Editing a minibinder against a bacterial PEBP family protein

The target is a PEBP family protein from bacteria.

Target sequence: MSPKGKPRSEGRLGQQNTLTLTSSAFENNGMIPRRYTCEGENISPPLEISNIPSEAQSLALIVHDGDAPVPGGWTHWLLFNIDSMSAGQISENSIPRGAVEGQTSFGVSGYGGPCPPSGTHHYEFKLYALDSELALDEKAKKADLEHAMEGHVVGITNLIGLYSKQN

Starting binder: QMELNGDRRERLEKRAQTLKDFLQMFDDMMPLIERRAPVSKEAMELYNESLREYKAIMAILNQ

Structure prediction before any mutation:
Amino acid sequence: MSPKGKPRSEGRLGQQNTLTLTSSAFENNGMIPRRYTCEGENISPPLEISNIPSEAQSLALIVHDGDAPVPGGWTHWLLFNIDSMSAGQISENSIPRGAVEGQTSFGVSGYGGPCPPSGTHHYEFKLYALDSELALDEKAKKADLEHAMEGHVVGITNLIGLYSKQN
Amino acid sequence: QMELNGDRRERLEKRAQTLKDFLQMFDDMMPLIERRAPVSKEAMELYNESLREYKAIMAILNQ
């Protein structure tokens, strides 16, 4: 008789995790085009999602600059309750229908593009596949989203974009 | 008036540069963000605290 009661969260992440996040606008560790930054139109880049685990109910995205000159970094975008059944392509300057935008480090919702004051910063687009929708609304901050995801993550991936001001 | 040695001056200069960089990032993003909504009270307090500290350090360094 197989033992029961093993924590499912460890088993979920220990399986094949092939969740993939890409952008047609930049390669992983590539430069984010000016269009998607404070020096351009300041709109969200296009995103492509593939290999979503079959048990996923929703997706969440955190865009964060850990290089920002403030403790804890700076959160540029929070997006959650993305329907896993319709999530393959997110067009630029848009969010999927039904998805919710949480509060960035400016305390407002919506994408704010890279705007490093100096040097080249790494902007992490971190994508989570979740086995439930989250009971959060547009007031959620990064910590609220991370707390709500605990025990629900069935896939994780990231995409790193770079930017330095081009003058 | 406090006496500055080279090590203390260097630490203050590094802290001032970090604050200056943060203030610059915030100043550059503010007009873009505020087209959609006012920046939160919490974010503005962080900005104002950073500005106050920056000014205090610069007063020390410029004595």

None of these binders has been made or tested, so every structure and binding effect is a prediction.

What do Asp27→Asn and Arg35→Lys do to the starting binder? Prediction: Computed binding goes up. Neither position, both in the first helix, holds a steady target contact before or after, so the contacts leave the gain unexplained. This variant becomes the working design.

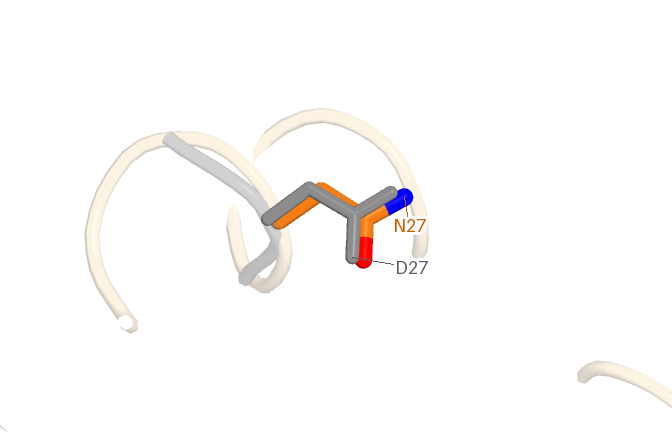
Asp27→Asn, with the old side chain gray and the new one orange; target residues, blue in close-ups, are too distant to appear. Dashes in these pictures mark polar contacts in a single prediction; some don't hold up in repeat predictions, and the text doesn't count them.

How do Ser50→His and Ile57→Val fare in the second helix? Prediction: The variant is predicted to bind worse. Neither original residue steadily touches the target. His50 just grazes the target's Val70 and Val57 stays clear, which offers no obvious cause. Both edits are dropped.

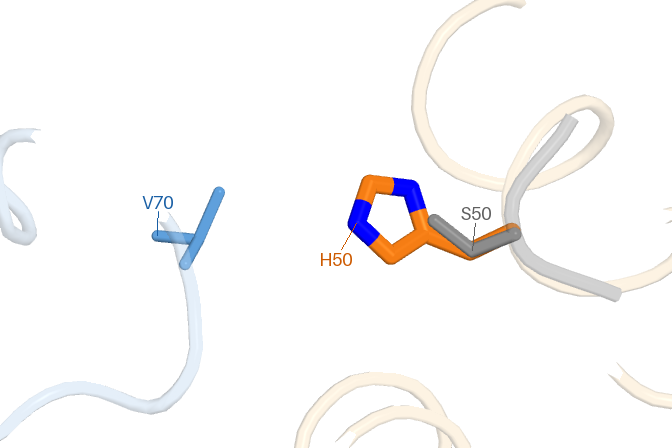
Ser50→His beside the target's Val70.

What happens with Met29→Ala in the first helix? Prediction: Computed binding goes down sharply. Met29 lies against the target's Phe106, Gly112 and Cys115, and alanine no longer reaches Gly112. The binder's Met30 picks up Phe106, but its Phe26 leaves the target's Trp74 and its Ser40 loses a backbone hydrogen bond to Phe106. The long methionine probably helps seat the whole binder, and it stays.

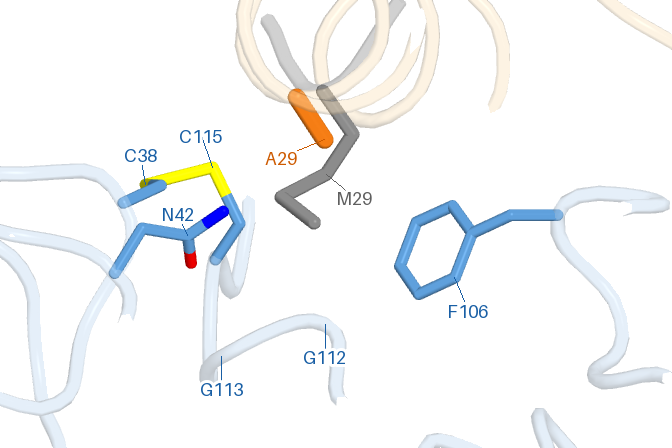
Met29→Ala near the target's Phe106, Gly112 and Cys115.

And Met25→Tyr, one turn earlier? Prediction: This edit is predicted to diminish binding greatly. Met25 nestles against the target's Trp74 and Pro117, whereas the tyrosine variant has no reliable bound structure. A rigid ring may not fit where a flexible chain does. Met25 is kept.

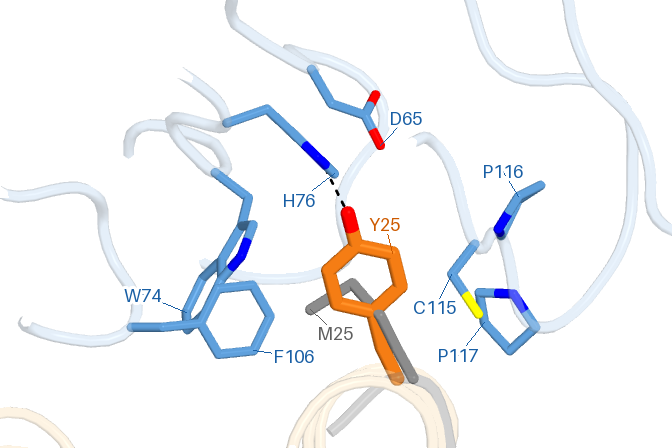
Met25→Tyr among the target's Trp74, His76 and Pro117.

What if Met29→Ala is combined with Ser50→His? Prediction: The pair is expected to reduce affinity steeply. Ala29 again misses the target's Gly112, and His50 only brushes its Val70. The binder's Ser40 loses a backbone hydrogen bond to the target's Phe106, and its Ala43 slips off that ring. Ala29 was very costly alone, so it is the likely cause. Neither edit is kept.

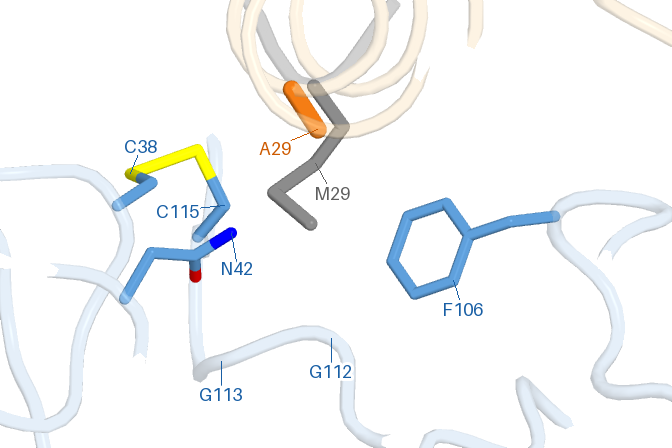
Met29→Ala, with the target's Phe106, Gly112 and Cys115 nearby.

Where do Thr18→Ile and Asp21→Glu lead, in the first helix? Prediction: Computed binding goes down. Position 18 still rests on the target's Pro69, and position 21 on its Pro69 and Pro117. The longer Glu21 even adds a hydrogen bond to the target's Ser118. The contacts do not explain the decline, and the working design stands.

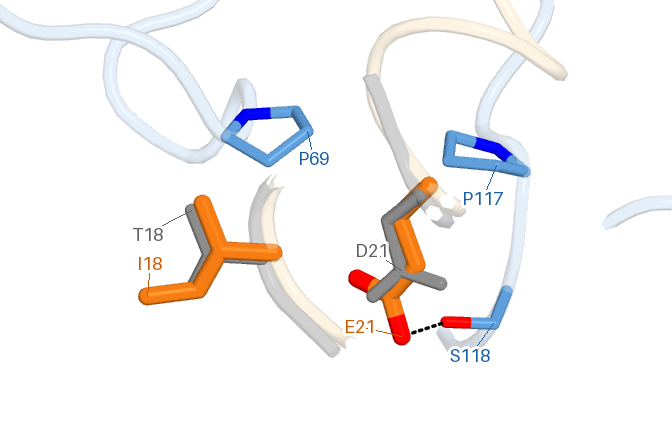
Thr18→Ile and Asp21→Glu by the target's Pro69, Pro117 and Ser118.

What about Phe26→Leu and Leu46→Val, one in each helix? Prediction: The variant is predicted to bind much worse. Both original residues press on the target's Trp74, and Phe26 also meets its Phe106. With the smaller pair, the binder cannot be placed with confidence. Less bulk may leave the target's aromatic rings poorly covered, though the edits cannot be judged separately. Both are discarded.

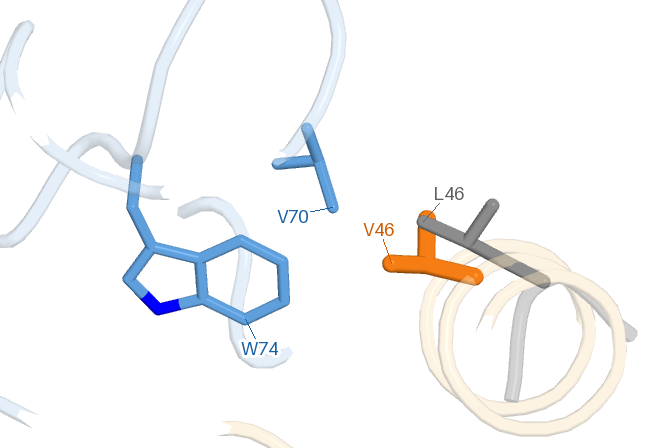
Leu46→Val near the target's Val70 and Trp74.

How does Phe22→Leu play out in the first helix? Prediction: It is expected to reduce affinity. Phe22 sits against the target's Val70 and Trp74, while leucine only skims Pro69 and Trp74. The binder's Met29 gains the target's Cys38, but its Ser40 loses a backbone bond to the target's Phe106 and its Ala43 leaves that ring. Phenylalanine's broad face seems to fill this spot better, so it remains.

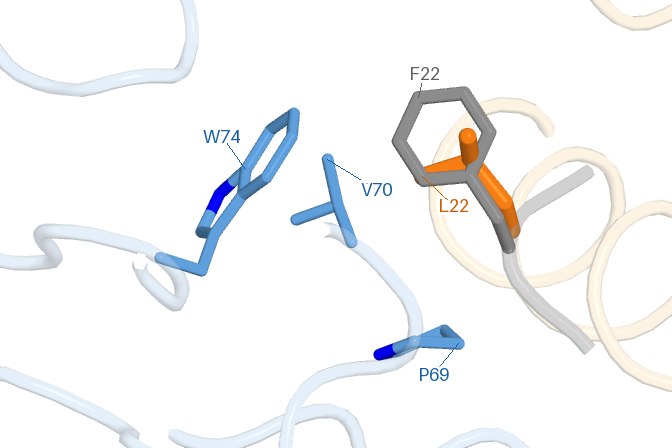
Phe22→Leu beside the target's Pro69, Val70 and Trp74.

What does Met29→Ile do? Prediction: Computed binding goes down a long way. Methionine's packing on the target's Phe106, Gly112 and Cys115 gives way to an uncertain binding geometry. Isoleucine is hydrophobic too, but shorter and branched near the backbone. Together with alanine, it suggests that this site needs reach and flexibility. Met29 stays.

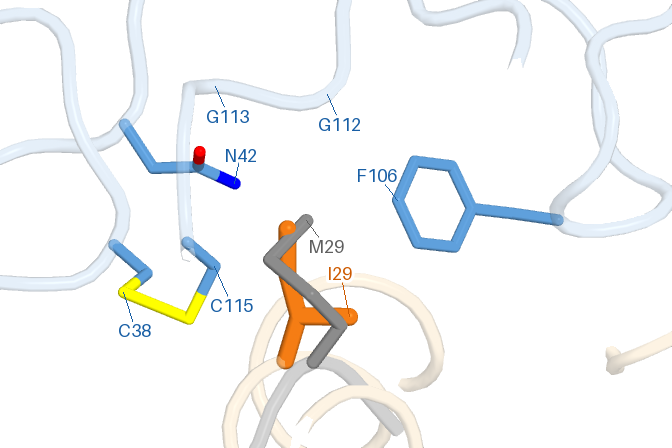
Met29→Ile facing the target's Phe106, Gly112 and Cys115.

What is the effect of Asp28→Phe next door? Prediction: The edit is predicted to diminish binding severely. Asp28 forms a salt bridge with the target's Lys165, which phenylalanine cannot do, and no dependable complex emerges. The lost charge is a plausible cause, perhaps along with the added bulk. Aspartate is retained.

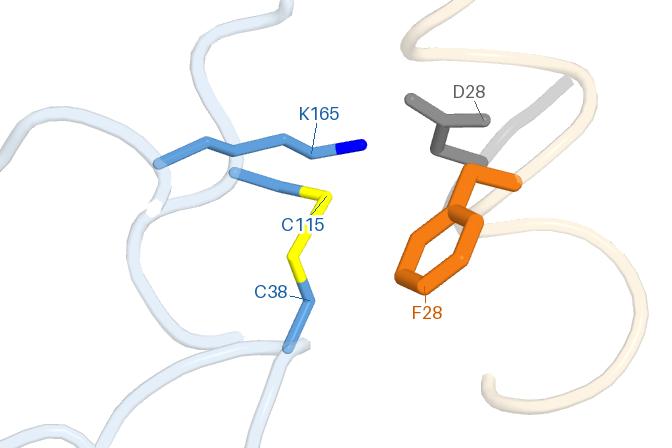
Asp28→Phe near the target's Cys38, Cys115 and Lys165.

How about Met30→Gln, also in the first helix? Prediction: This edit is predicted to boost binding. Neither side chain makes lasting contact with the target. A polar residue may suit a position outside the interface, but the contacts cannot confirm that. Gln30 joins the working design.

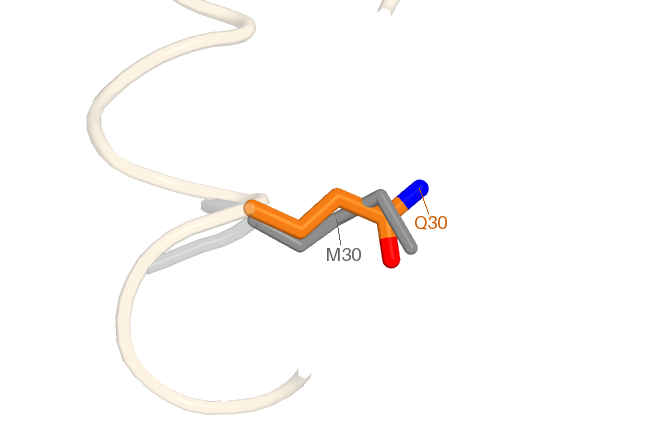
Met30→Gln, with no target residue close enough to draw.

What follows from Leu32→Arg and Arg36→Lys, late in the first helix? Prediction: Computed binding goes down. Arg32 keeps leucine's contacts with the target's Cys38 and Asn42 and adds a hydrogen bond to the Cys38 backbone. Arg36, however, was bonded to the backbone of the target's Ser109, Gly110 and Tyr111, and lysine only grazes the last two. Arginine's forked tip can bridge several backbone oxygens, so that loss may outweigh the new bond. Neither edit carries forward.

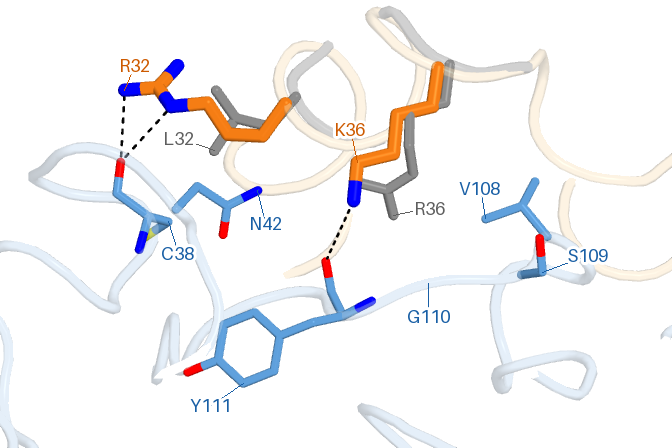
Leu32→Arg and Arg36→Lys along the target's Cys38, Asn42, Ser109, Gly110 and Tyr111.

What comes of Asp21→His with Asp28→Gln? Prediction: The variant is predicted to bind far worse. His21 keeps the target's Pro117 and bonds to its Ser118 but leaves Pro69. Gln28 adds contact with the target's Cys38 and trades the Lys165 salt bridge for a hydrogen bond. The binder's Gln24 and Met25 also come off Pro117. Losing charge at 28 fits the phenylalanine result, though His21 may share the blame. Both aspartates stay.

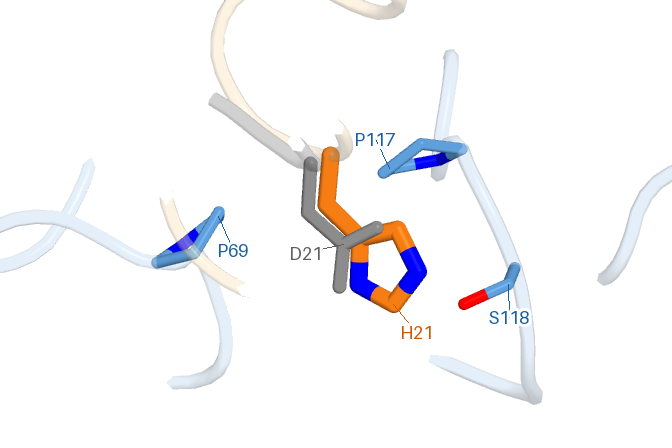
Asp21→His by the target's Pro69, Pro117 and Ser118.

How do Ile33→Val in the first helix and Ala37→Phe in the following loop compare? Prediction: Computed binding is about unchanged. Val33 covers the target's Phe106 and Val108, as isoleucine does. Despite its size, Phe37 makes only glancing contact with Val108, where alanine sat snugly. The binder's Arg36 also loses its bond to the target's Ser109. The working design is left as it is.

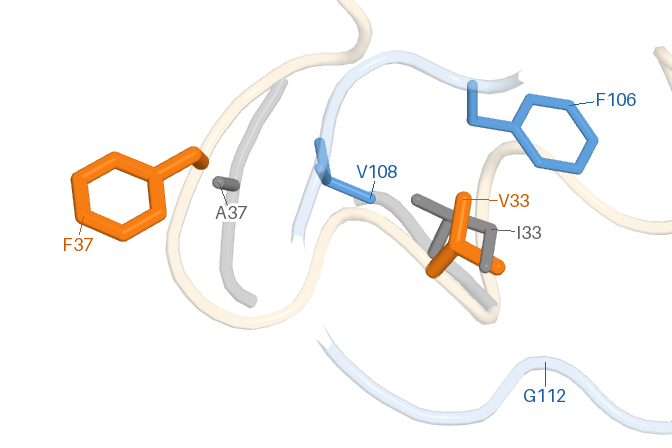
Ile33→Val and Ala37→Phe near the target's Phe106 and Val108.

What do Thr18→Met and Phe26→Ile bring? Prediction: They are expected to reduce affinity greatly. Met18 still meets the target's Pro69, and Ile26 its Trp74 and Phe106. Farther along, the binder's Arg36 stops packing against the target's Gly110, while its Val39 loses contact with Phe106 and its Ser40 loses a backbone bond there. A smaller residue at 26 may shift how the binder sits, although that edit is not isolated. Both are set aside.

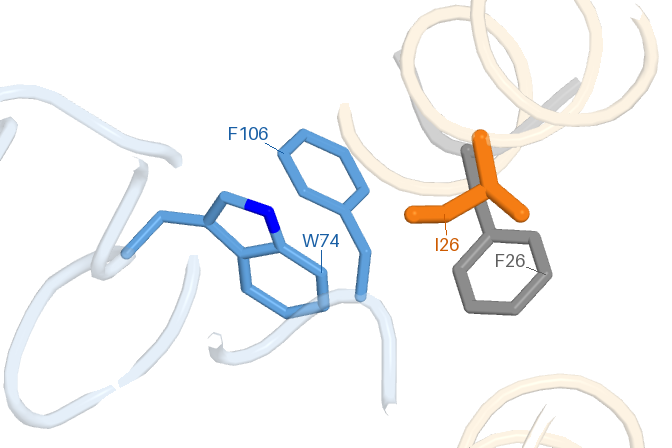
Phe26→Ile beside the target's Trp74 and Phe106.

What happens when Ile33→Val is paired with Ser50→His? Prediction: The pair is expected to enhance affinity. Val33 holds on to the target's Phe106 and Val108, and His50 lightly touches its Val70. The binder's Met29 now reaches the target's His76, while its Leu32 loses the target's Asn42 and its Arg36 the bond to Ser109. A subtle repacking may help, but neither edit was tried alone, so neither can take the credit. Both enter the working design.

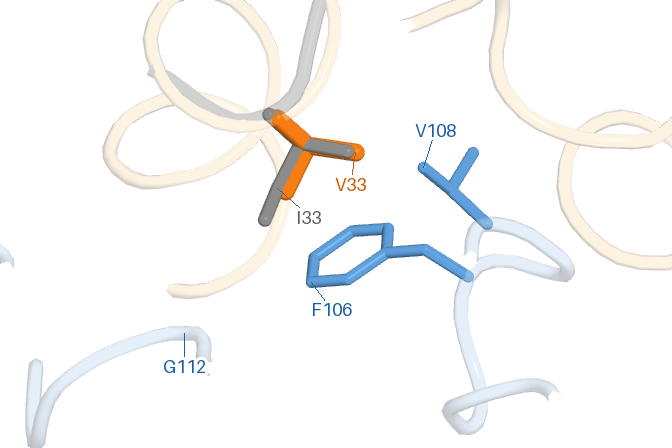
Ile33→Val near the target's Phe106, Val108 and Gly112.

That variant is the best overall. It carries Asp27→Asn, Met30→Gln, Ile33→Val, Arg35→Lys and Ser50→His, and is predicted to bind far better than the starting binder, with a confidently modelled interface.

Final binder: QMELNGDRRERLEKRAQTLKDFLQMFNDMQPLVEKRAPVSKEAMELYNEHLREYKAIMAILNQ

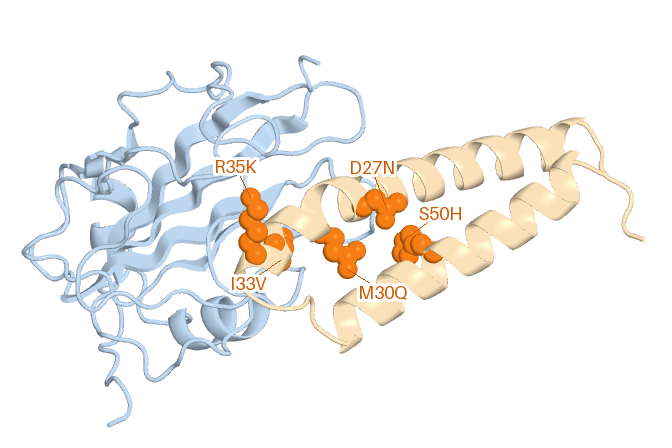
The final complex, with the target pale blue, the binder pale orange and side chains that differ from the start as orange spheres.

For this target, the predictions favor a hydrophobic face over its Trp74 and Phe106. On the binder, that means flexible methionines at 25 and 29, phenylalanine at 22 and, judging from paired edits, phenylalanine at 26 and leucine at 46. Valine suffices at 33. Around this core, they favor Asp28 opposite the target's Lys165, probably Arg36 against the backbone near its Tyr111, and a binder loop that lets Ser40 bond to the backbone of its Phe106.

They disfavor shrinking the core side chains, putting tyrosine at 25 or removing the charge at 28, and an added hydrogen bond is no guarantee of progress. The predicted gains come instead from modest edits at the rim or away from the interface, with the core left in place.